A Greasy Strand Face with a Polar Rim: Redesigning a Minibinder Edit by Edit

The chemical problem here is a surface of two characters. Exposed strands offer a broad patch of aromatic and aliphatic side chains, which want to be covered by something equally nonpolar. Around them run loops with hydroxyls, amides and charged groups, which lose water when covered and want something back. A binder has to serve both. The target is a DUF4431 domain-containing protein from Devosia, and the binder is a minibinder of 72 residues.

The target chain reads: MRFHGVVIGATMAVLAGAPTQGQEQCLAADAPATLTGFLVTGIFPGPPEFGSVQKGDAPYEAQFLYMLEPVCTGAVGPLQIVQLACADTPLAAGEAIAVSGTLFEAHTGYHRAPLLLACD

The starting binder reads: QELKYSYEMEEPSIRKYSDEEIEAIINKSEKYANSDNDKSGIYILKDEDSVRFYYIDIDGLVFEMKLKLKEQ

Structure prediction before any mutation:
């Protein structure tokens, strides 16, 4: 029995070379970073349940940096916000600021964003 | 080329929203926050002249922050 096995003549579409590779740096956990953006301060329910201020959870302030552009983060895709862990570091509101530190992933109830910056 | 904008942060607002207001936030916003300990996350609504940030607690209390663009 002979059917012509039609090998799919899918020519591999060779895409034109992308612009330069590696021009954009991705944020990575446990890496140092300097991020630029605007300070955002929010209020969130805190201990003991981190769920409801109306039910007696203590409110707390959390700080975030709203970055000028979305930044790649490897596994989770682009982010335009990181949480700041800068409890003893004064930060200016209003104008764009640059903040340096070490990135880490959320792991407690105080962490409201997937990625945080432990400020230097 | 650097951005020529700054933001003005408006005072946070805390009030209870109706179910309809909360549904509108959820439908129009992107949810940011993937913490195992944060079931509601932060909702971000971007407009041409502002960025709004919402946290919605389990009782419908809404914490709003707003950055308003200022041209320079």
């Amino acid at each position: 029995m002979r059917f012509h096995g039609v090998v799919i003549g899918a020519t591999m579409a060779v895409l034109a070379g992308a612009p330069t590779q590696g021009q954009e740096q991705c944020l990575a956990a446990d890496a140092p970073a300097t991020l630029t953006g605007f300070l955002v301060t929010g209020i969130f329910p805190g201990p003991p349940e981190f769920g409801s201020v109306q039910k007696g959870d203590a409110p707390y302030e959390a700080q975030f940096l709203y970055m000028l552009e979305p930044v790649c983060t490897g596994a989770v895709g682009p982010l335009q916000i990181v949480q700041l862990a800068c409890a003893d570091t004064p930060l200016a509101a209003g104008e764009a600021i640059a903040v340096s530190g070490t990135l880490f992933e959320a792991h407690t109830g105080y962490h409201r964003a997937p990625l945080l910056l432990a400020c230097d | 080329q650097e951005l020529k904008y700054s933001y003005e942060m408006e005072e946070p607002s805390i009030r209870k929203y109706s179910d309809e207001e909360i549904e509108a936030i959820i439908n129009k916003s992107e949810k940011y926050a993937n913490s195992d300990n944060d079931k509601s996350g932060i909702y971000i609504l971007k407009d041409e002249d502002s960025v709004r940030f919402y946290y919605i607690d389990i009782d419908g209390l809404v914490f709003e922050m707003k950055l308003k663009l200022k041209e320079q």

Every structure here is modelled, and each verdict on binding comes from a computed score of the interface, not from a measurement.

In the starting model, binder strands 1, 3, 4 and 5 lie over the target's strands. Binder Ile42, Val51, Phe53, Tyr55 and Leu67 cover target residues such as Val40, Phe44, Phe64 and Tyr66. At the rim, binder Lys46 hydrogen-bonds to target Gln80, and binder Asp59 forms a salt bridge with target Lys55. Each candidate below changes the running best, which for now is this start.

The first candidate carries one edit in strand 1, tyrosine 7 to tryptophan. It is a poorer predicted binder, so tyrosine stays. Both side chains pack on target Phe38, and the backbone hydrogen bond with target Gly94 survives. What disappears is the packing of binder Lys46 on target Tyr66. Tryptophan's extra bulk may fit poorly here, though the contacts don't prove it.

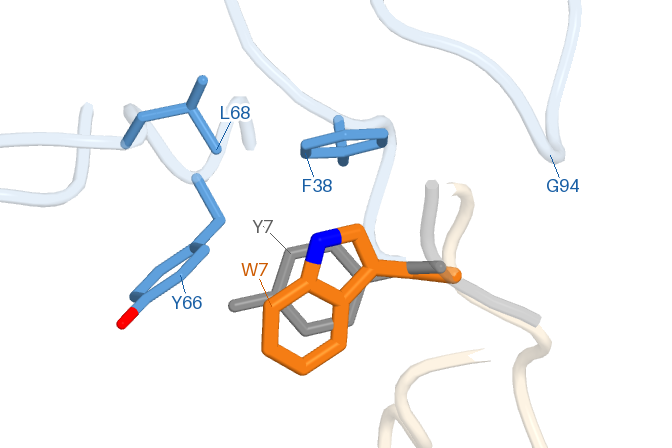
Tyrosine 7 to tryptophan, with the old side chain in gray, the new one in orange and target Phe38, Tyr66, Leu68 and Gly94 in blue. The close-ups each come from a single predicted structure, whose polar contacts are dashed; only those that persist from model to model count as bonds in the text.

The next candidate has four edits: tyrosine 32 to leucine, asparagine 34 to glutamine, phenylalanine 53 to asparagine and glutamine 72 to arginine. It is expected to be a weaker binder, and none is kept. Tyr32, in a loop, had covered target Leu79 and Ile81; Phe53, in strand 4, had covered Val40, Tyr66 and Ile81. The model gives no reliable placement for the replacements. Polar asparagine probably suits that nonpolar patch badly, but the four effects can't be separated.

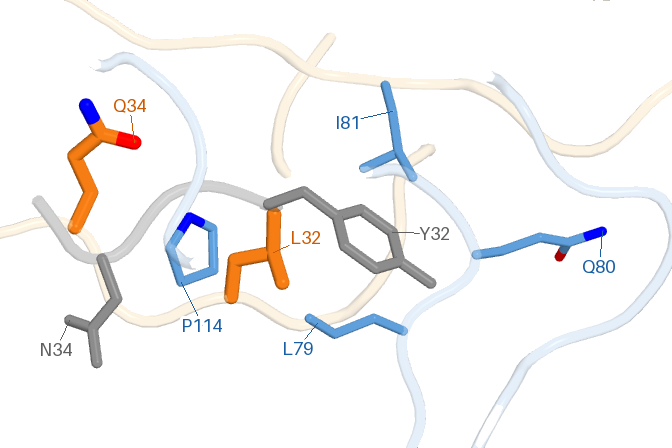
Tyrosine 32 to leucine and asparagine 34 to glutamine, laid onto the earlier pose near target Leu79, Gln80, Ile81 and Pro114.

Now four edits together: serine 6 to alanine, serine 35 to asparagine, aspartate 57 to asparagine and aspartate 59 to glutamate. Predicted binding is much impaired, and the running best is unchanged. Asp59 had held target Lys55 by a salt bridge and Ser52 by a hydrogen bond, while the other three only grazed the target. Glutamate keeps the charge but is longer; asparagine 57 loses its charge. Either could matter, and with no dependable pose the contacts can't tell us which.

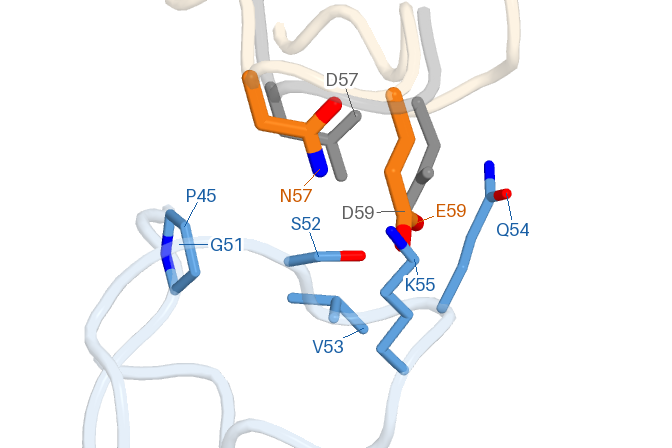
Aspartate 59 to glutamate and aspartate 57 to asparagine, laid onto the earlier pose near target Pro45, Gly51, Ser52, Val53, Gln54 and Lys55.

Here the edits are tyrosine 5 to valine, alanine 33 to serine, asparagine 34 to alanine and tyrosine 55 to phenylalanine. This candidate is a better predicted binder, and all four edits join the running best. Valine 5 now packs on target Phe38 and Leu68, where tyrosine made only slight contact. Residue 34 gains a backbone hydrogen bond with target Arg112 and packs against it. Phenylalanine 55 still covers Phe44, trading Pro45 for Gly42. Losing a hydroxyl on a greasy surface plausibly helps, but the gain belongs to the group.

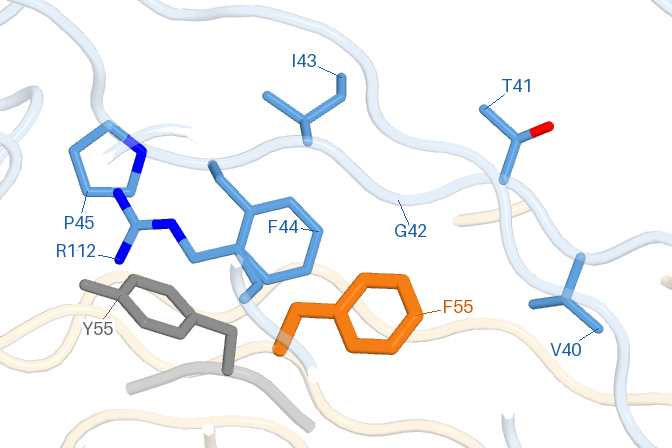
Tyrosine 55 to phenylalanine, near target Val40, Thr41, Gly42, Ile43, Phe44, Pro45 and Arg112.

From that new base come alanine 34 to lysine, valine 51 to glutamate, aspartate 57 to asparagine and phenylalanine 63 to leucine. The candidate is predicted to bind far more weakly, and it is set aside. Alanine 34 had been sitting against target Arg112, and valine 51 against Tyr66. Lysine would bring positive charge toward an arginine, a likely source of repulsion. Still, four edits changed at once and their modelled positions are uncertain.

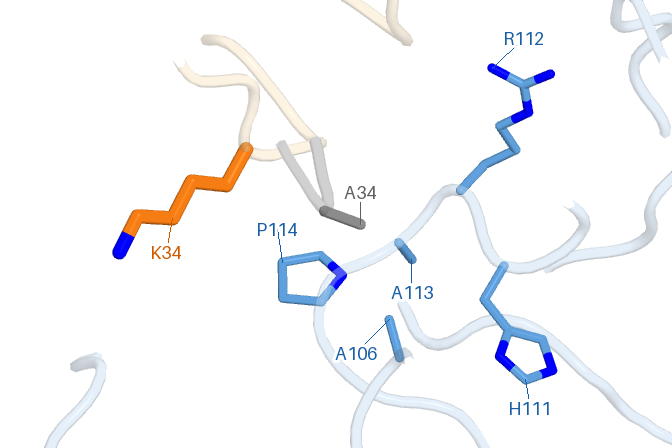
Alanine 34 to lysine, laid onto the earlier pose near target Ala106, His111, Arg112, Ala113 and Pro114.

Another foursome: serine 6 to asparagine, phenylalanine 53 to threonine, phenylalanine 63 to tyrosine and methionine 65 to leucine. The modelled interaction gets much weaker, so nothing carries forward. Before the edits, Phe53 packed on target Val40 and Tyr66, Phe63 on Gly42 and Ile43, and Met65 on Val40. Threonine is smaller than phenylalanine and partly polar, so it probably covers less of the nonpolar patch. That is one suspect among four, and no confident contacts survive to test it.

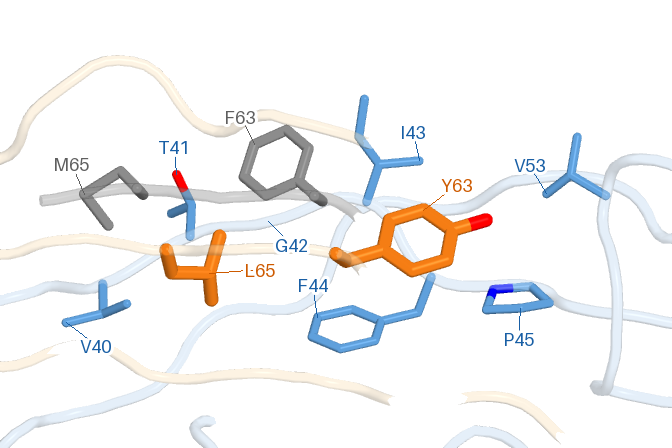
Phenylalanine 63 to tyrosine and methionine 65 to leucine, near target Val40, Thr41, Gly42, Ile43, Phe44, Pro45 and Val53.

Back to strand 1 for a single edit, tyrosine 7 to phenylalanine. It is predicted to improve binding, and phenylalanine enters the running best. The ring still packs on target Phe38 and now reaches Leu68 as well, while the backbone hydrogen bond with Gly94 stays. Nearby, binder Met9 begins to pack on Gly94. The likely reason is that a ring without a hydroxyl is more at home among nonpolar neighbors, and here no other edit shares the credit.

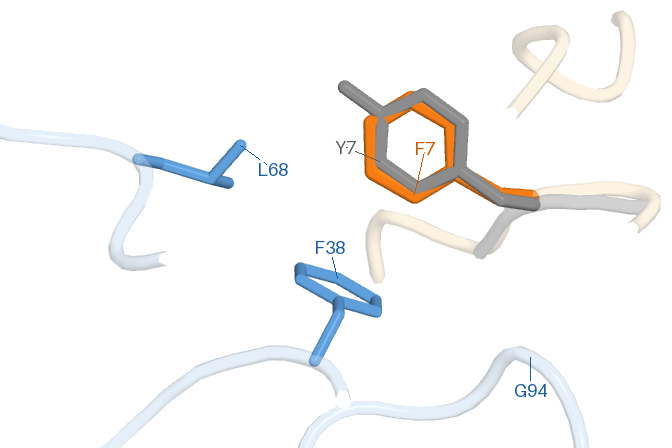
Tyrosine 7 to phenylalanine, near target Phe38, Leu68 and Gly94.

A single edit again, this time in a loop: isoleucine 58 to lysine. The predicted strength is essentially level, and the running best keeps isoleucine. The backbone hydrogen bond with target Gly51 remains, as does packing on that glycine, but packing on Ser52 goes. Elsewhere Met65 regains Val40 and Met9 loses Gly94. An exposed rim position may simply tolerate either side chain.

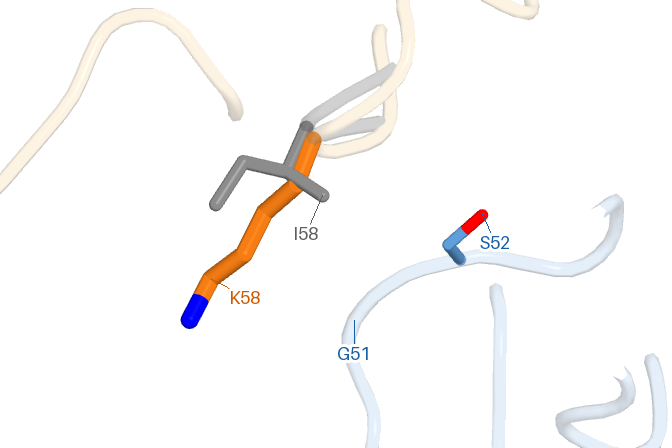
Isoleucine 58 to lysine, near target Gly51 and Ser52.

The edits now are methionine 9 to threonine, serine 33 to alanine, phenylalanine 55 to tyrosine and aspartate 57 to methionine. Together they make a far poorer predicted binder, and all are dropped. Phe55 had been packed among target Val40, Gly42, Phe44 and Phe64, and Asp57's side chain had hydrogen-bonded to the backbone of Val53. Methionine can't replace that bond with its own side chain, which may be part of the cost. The unsettled model leaves the shares unknown.

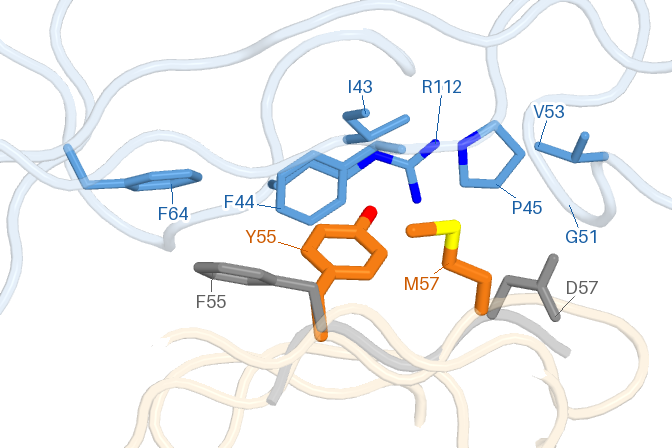
Phenylalanine 55 to tyrosine and aspartate 57 to methionine, laid onto the earlier pose near target Ile43, Phe44, Pro45, Gly51, Val53, Phe64 and Arg112.

Consider isoleucine 42 to asparagine, phenylalanine 55 to methionine, aspartate 57 to asparagine and leucine 67 to serine. Predicted binding falls sharply, and the running best stands. Ile42, in strand 3, had packed on target Phe44, Phe64, Arg112 and Ala113, beside Phe55. Asparagine puts a polar amide where a greasy side chain had been, a probable penalty. The candidate has no trustworthy interface, so the blame remains shared.

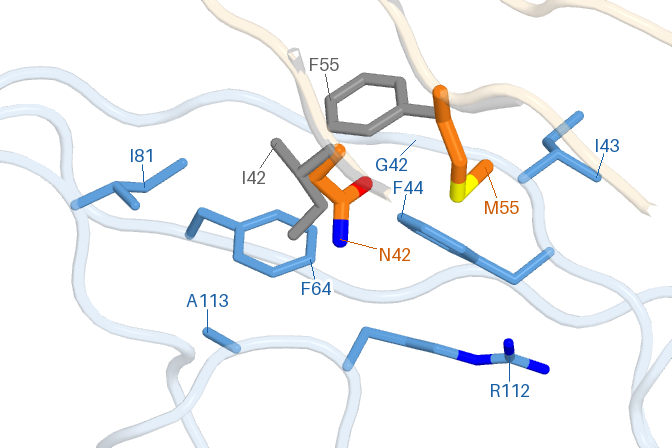
Phenylalanine 55 to methionine and isoleucine 42 to asparagine, laid onto the earlier pose near target Gly42, Ile43, Phe44, Phe64, Ile81, Arg112 and Ala113.

This candidate combines valine 5 to tyrosine, alanine 34 to proline, lysine 46 to glutamate and phenylalanine 63 to glutamate. It is expected to be a much weaker binder, and the running best doesn't change. Valine 5 had packed on target Phe38 and Leu68, alanine 34 had bonded to Arg112 through its backbone, and Lys46 had hydrogen-bonded to Gln80. Proline lacks the backbone hydrogen of other residues, which may disturb position 34. Nothing here isolates any one edit, glutamate 63 included.

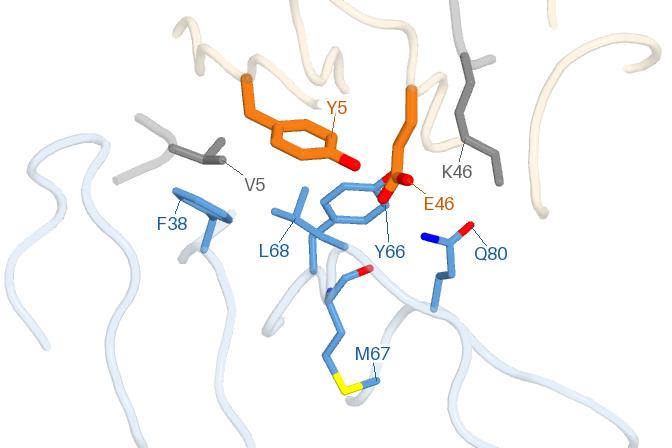
Valine 5 to tyrosine and lysine 46 to glutamate, laid onto the earlier pose near target Phe38, Tyr66, Met67, Leu68 and Gln80.

One edit in strand 5: methionine 65 to arginine. The modelled interaction is about as strong as before, so methionine remains. Methionine had only skimmed target Val40 and Thr41. Arginine forms hydrogen bonds to Thr41, one of them to its backbone, yet Met9 stops packing on Gly94. The new bonds may merely repay the cost of stripping water from a charged group.

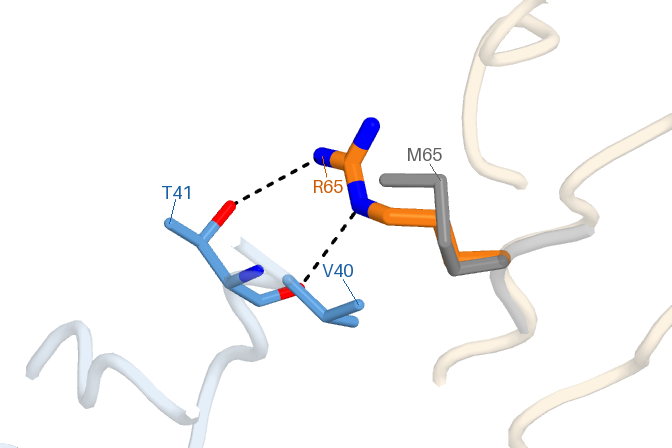
Methionine 65 to arginine, near target Val40 and Thr41.

Next, serine 6 to glycine, serine 33 to tryptophan, isoleucine 44 to proline and phenylalanine 63 to methionine. This is a far poorer predicted binder, and every edit is discarded. Ile44 had packed on target Tyr66 and Ile81 from strand 3; Ser33 had lightly touched Arg112 and Pro114. Proline in the middle of a strand is a plausible culprit, since it can't donate a backbone hydrogen bond. The other three edits can't be cleared, however.

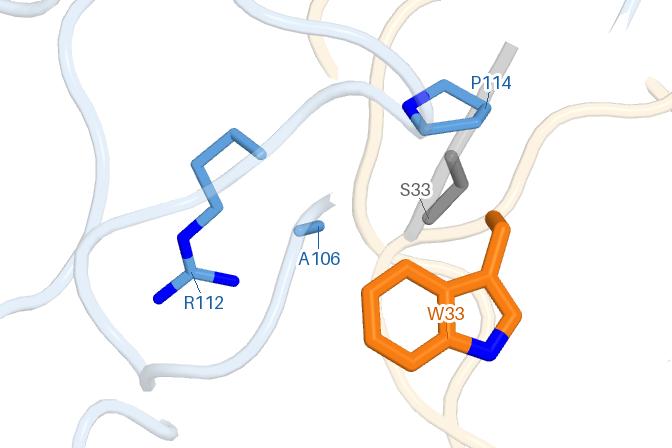
Serine 33 to tryptophan, near target Ala106, Arg112 and Pro114.

Three edits follow: methionine 9 to valine, isoleucine 58 to lysine and phenylalanine 63 to glutamate. The candidate is predicted to improve binding, and all three are carried forward. Glutamate 63 still packs on target Gly42 and Ile43, and its side chain adds a hydrogen bond to the backbone of Ile43. Valine 9 moves its packing from Gly94 to Ala93, and lysine 58 keeps its backbone bond with Gly51. The new bond at 63 is a reasonable partial explanation, but no single edit has earned the gain.

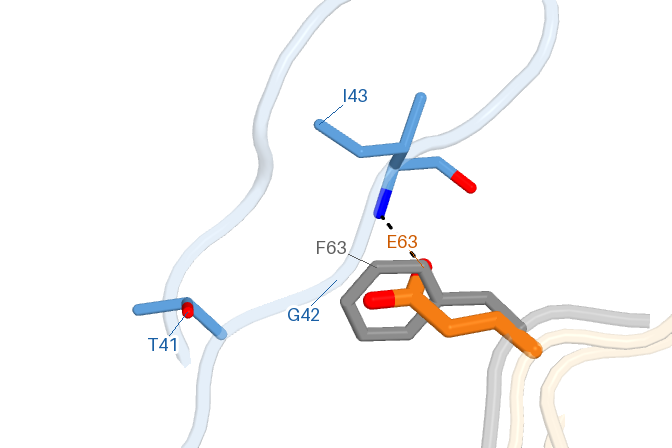
Phenylalanine 63 to glutamate, near target Thr41, Gly42 and Ile43.

The running best now receives glutamate 30 to valine, serine 35 to aspartate, aspartate 59 to valine and methionine 65 to valine. It becomes a better predicted binder, and all four edits stay. Position 59 gives up its salt bridge with target Lys55 and its hydrogen bond to Ser52, but valine still packs on both. Meanwhile Asp57 gains a hydrogen bond to Ser52, Phe55 packs on Phe64, and valine 65 keeps Val40. Residues 30 and 35 make no steady contact, so their part is unexplained. Perhaps the lost salt bridge was worth little after the cost of removing water.

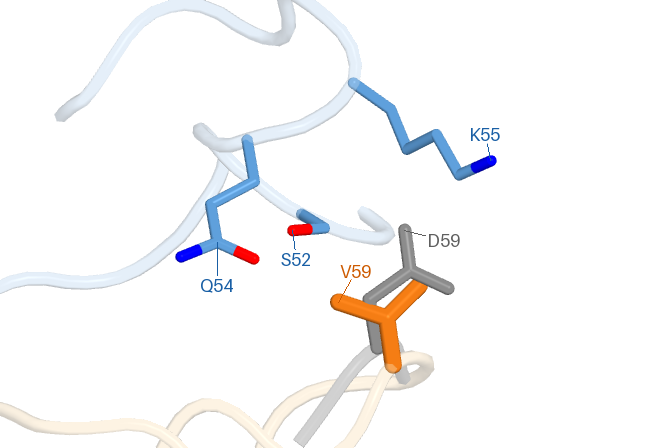
Aspartate 59 to valine, near target Ser52, Gln54 and Lys55.

Take serine 33 to threonine, lysine 46 to glutamine and leucine 67 to arginine. Predicted binding is severely impaired, and none of the three is adopted. Lys46 had hydrogen-bonded to target Gln80 and packed on it; Leu67 had lain loosely near Phe38, Val40 and Tyr66. A charged arginine beside those nonpolar groups is likely unwelcome. Whether it outweighs the change at 46 can't be read from an unresolved pose.

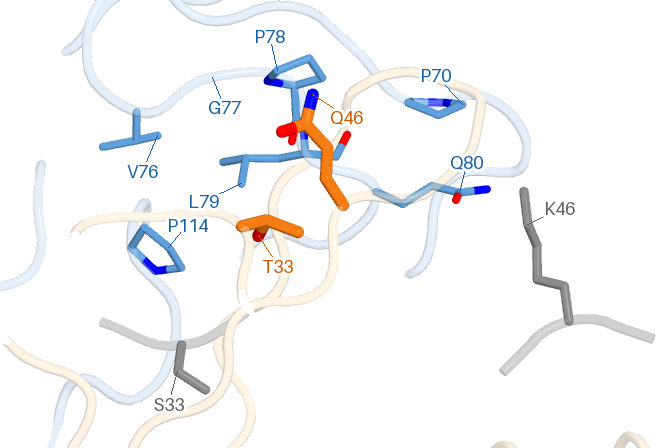
Lysine 46 to glutamine and serine 33 to threonine, laid onto the earlier pose near target Pro70, Val76, Gly77, Pro78, Leu79, Gln80 and Pro114.

A lone edit in the loop: tyrosine 32 to phenylalanine. It is expected to be a far weaker binder, so tyrosine is retained. That tyrosine packs on target Leu79, Gln80 and Ile81. Only a hydroxyl is removed, which suggests that the hydroxyl matters, yet the model showed no hydrogen bond from it. The contacts therefore don't explain the size of the drop.

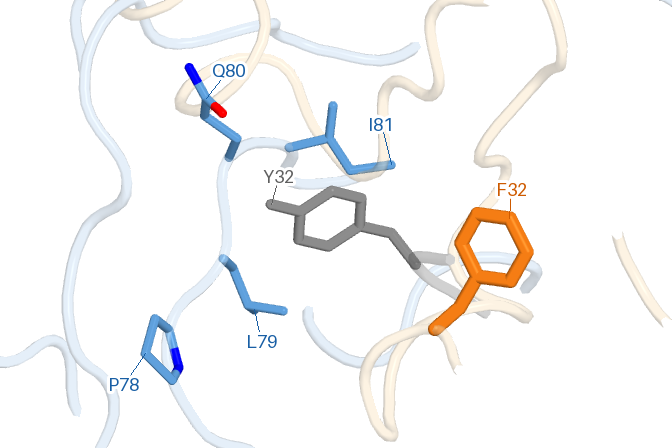
Tyrosine 32 to phenylalanine, laid onto the earlier pose near target Pro78, Leu79, Gln80 and Ile81.

That ends the series. The overall best is the running best that took in valine 30, aspartate 35, valine 59 and valine 65, and it is predicted to bind far more strongly than the start.

The final binder reads: QELKVSFEVEEPSIRKYSDEEIEAIINKSVKYSADDNDKSGIYILKDEDSVRFYFIDKVGLVEEVKLKLKEQ

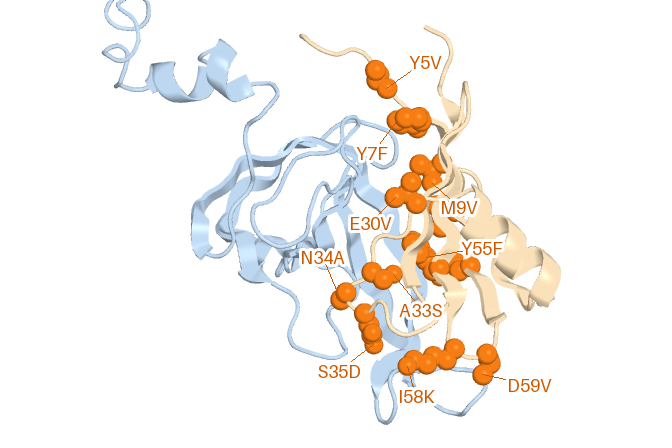
The whole final complex, with the target in pale blue, the binder in pale orange and the side chains that differ from the start as orange spheres.

So what does this target want? The predictions favor a nonpolar core: valine 5 and phenylalanine 7 over target Phe38 and Leu68, isoleucine 42 and phenylalanine 55 over Phe44 and Phe64, and isoleucine 44, valine 51 and phenylalanine 53 around Tyr66. Position 7 gives the clearest lesson, because single edits favor phenylalanine over tyrosine and tyrosine over tryptophan. Polar or charged replacements at 42, 51, 53 and 67 appear only in weaker candidates, always in company, so avoiding them is sensible but not proven.

The rim is less uniform. Tyrosine 32 should stay, since even phenylalanine costs a great deal in the prediction. Alanine is favored at 34, beside Arg112, and lysine at 46, beside Gln80, though neither was tested alone. Aspartate 57 is worth keeping, as every candidate that replaced it did much worse. At 63, glutamate can reach the backbone of Ile43, but it also appeared in a failing group, so its value may depend on its neighbors. Positions 58 and 65 look forgiving: lysine and arginine, each tried alone, changed little.

The broader advice is to match greasy with greasy, spend polar groups where they find a partner, and not assume that a salt bridge pays. At 59, valine took the place of a charged residue in a candidate predicted to be better.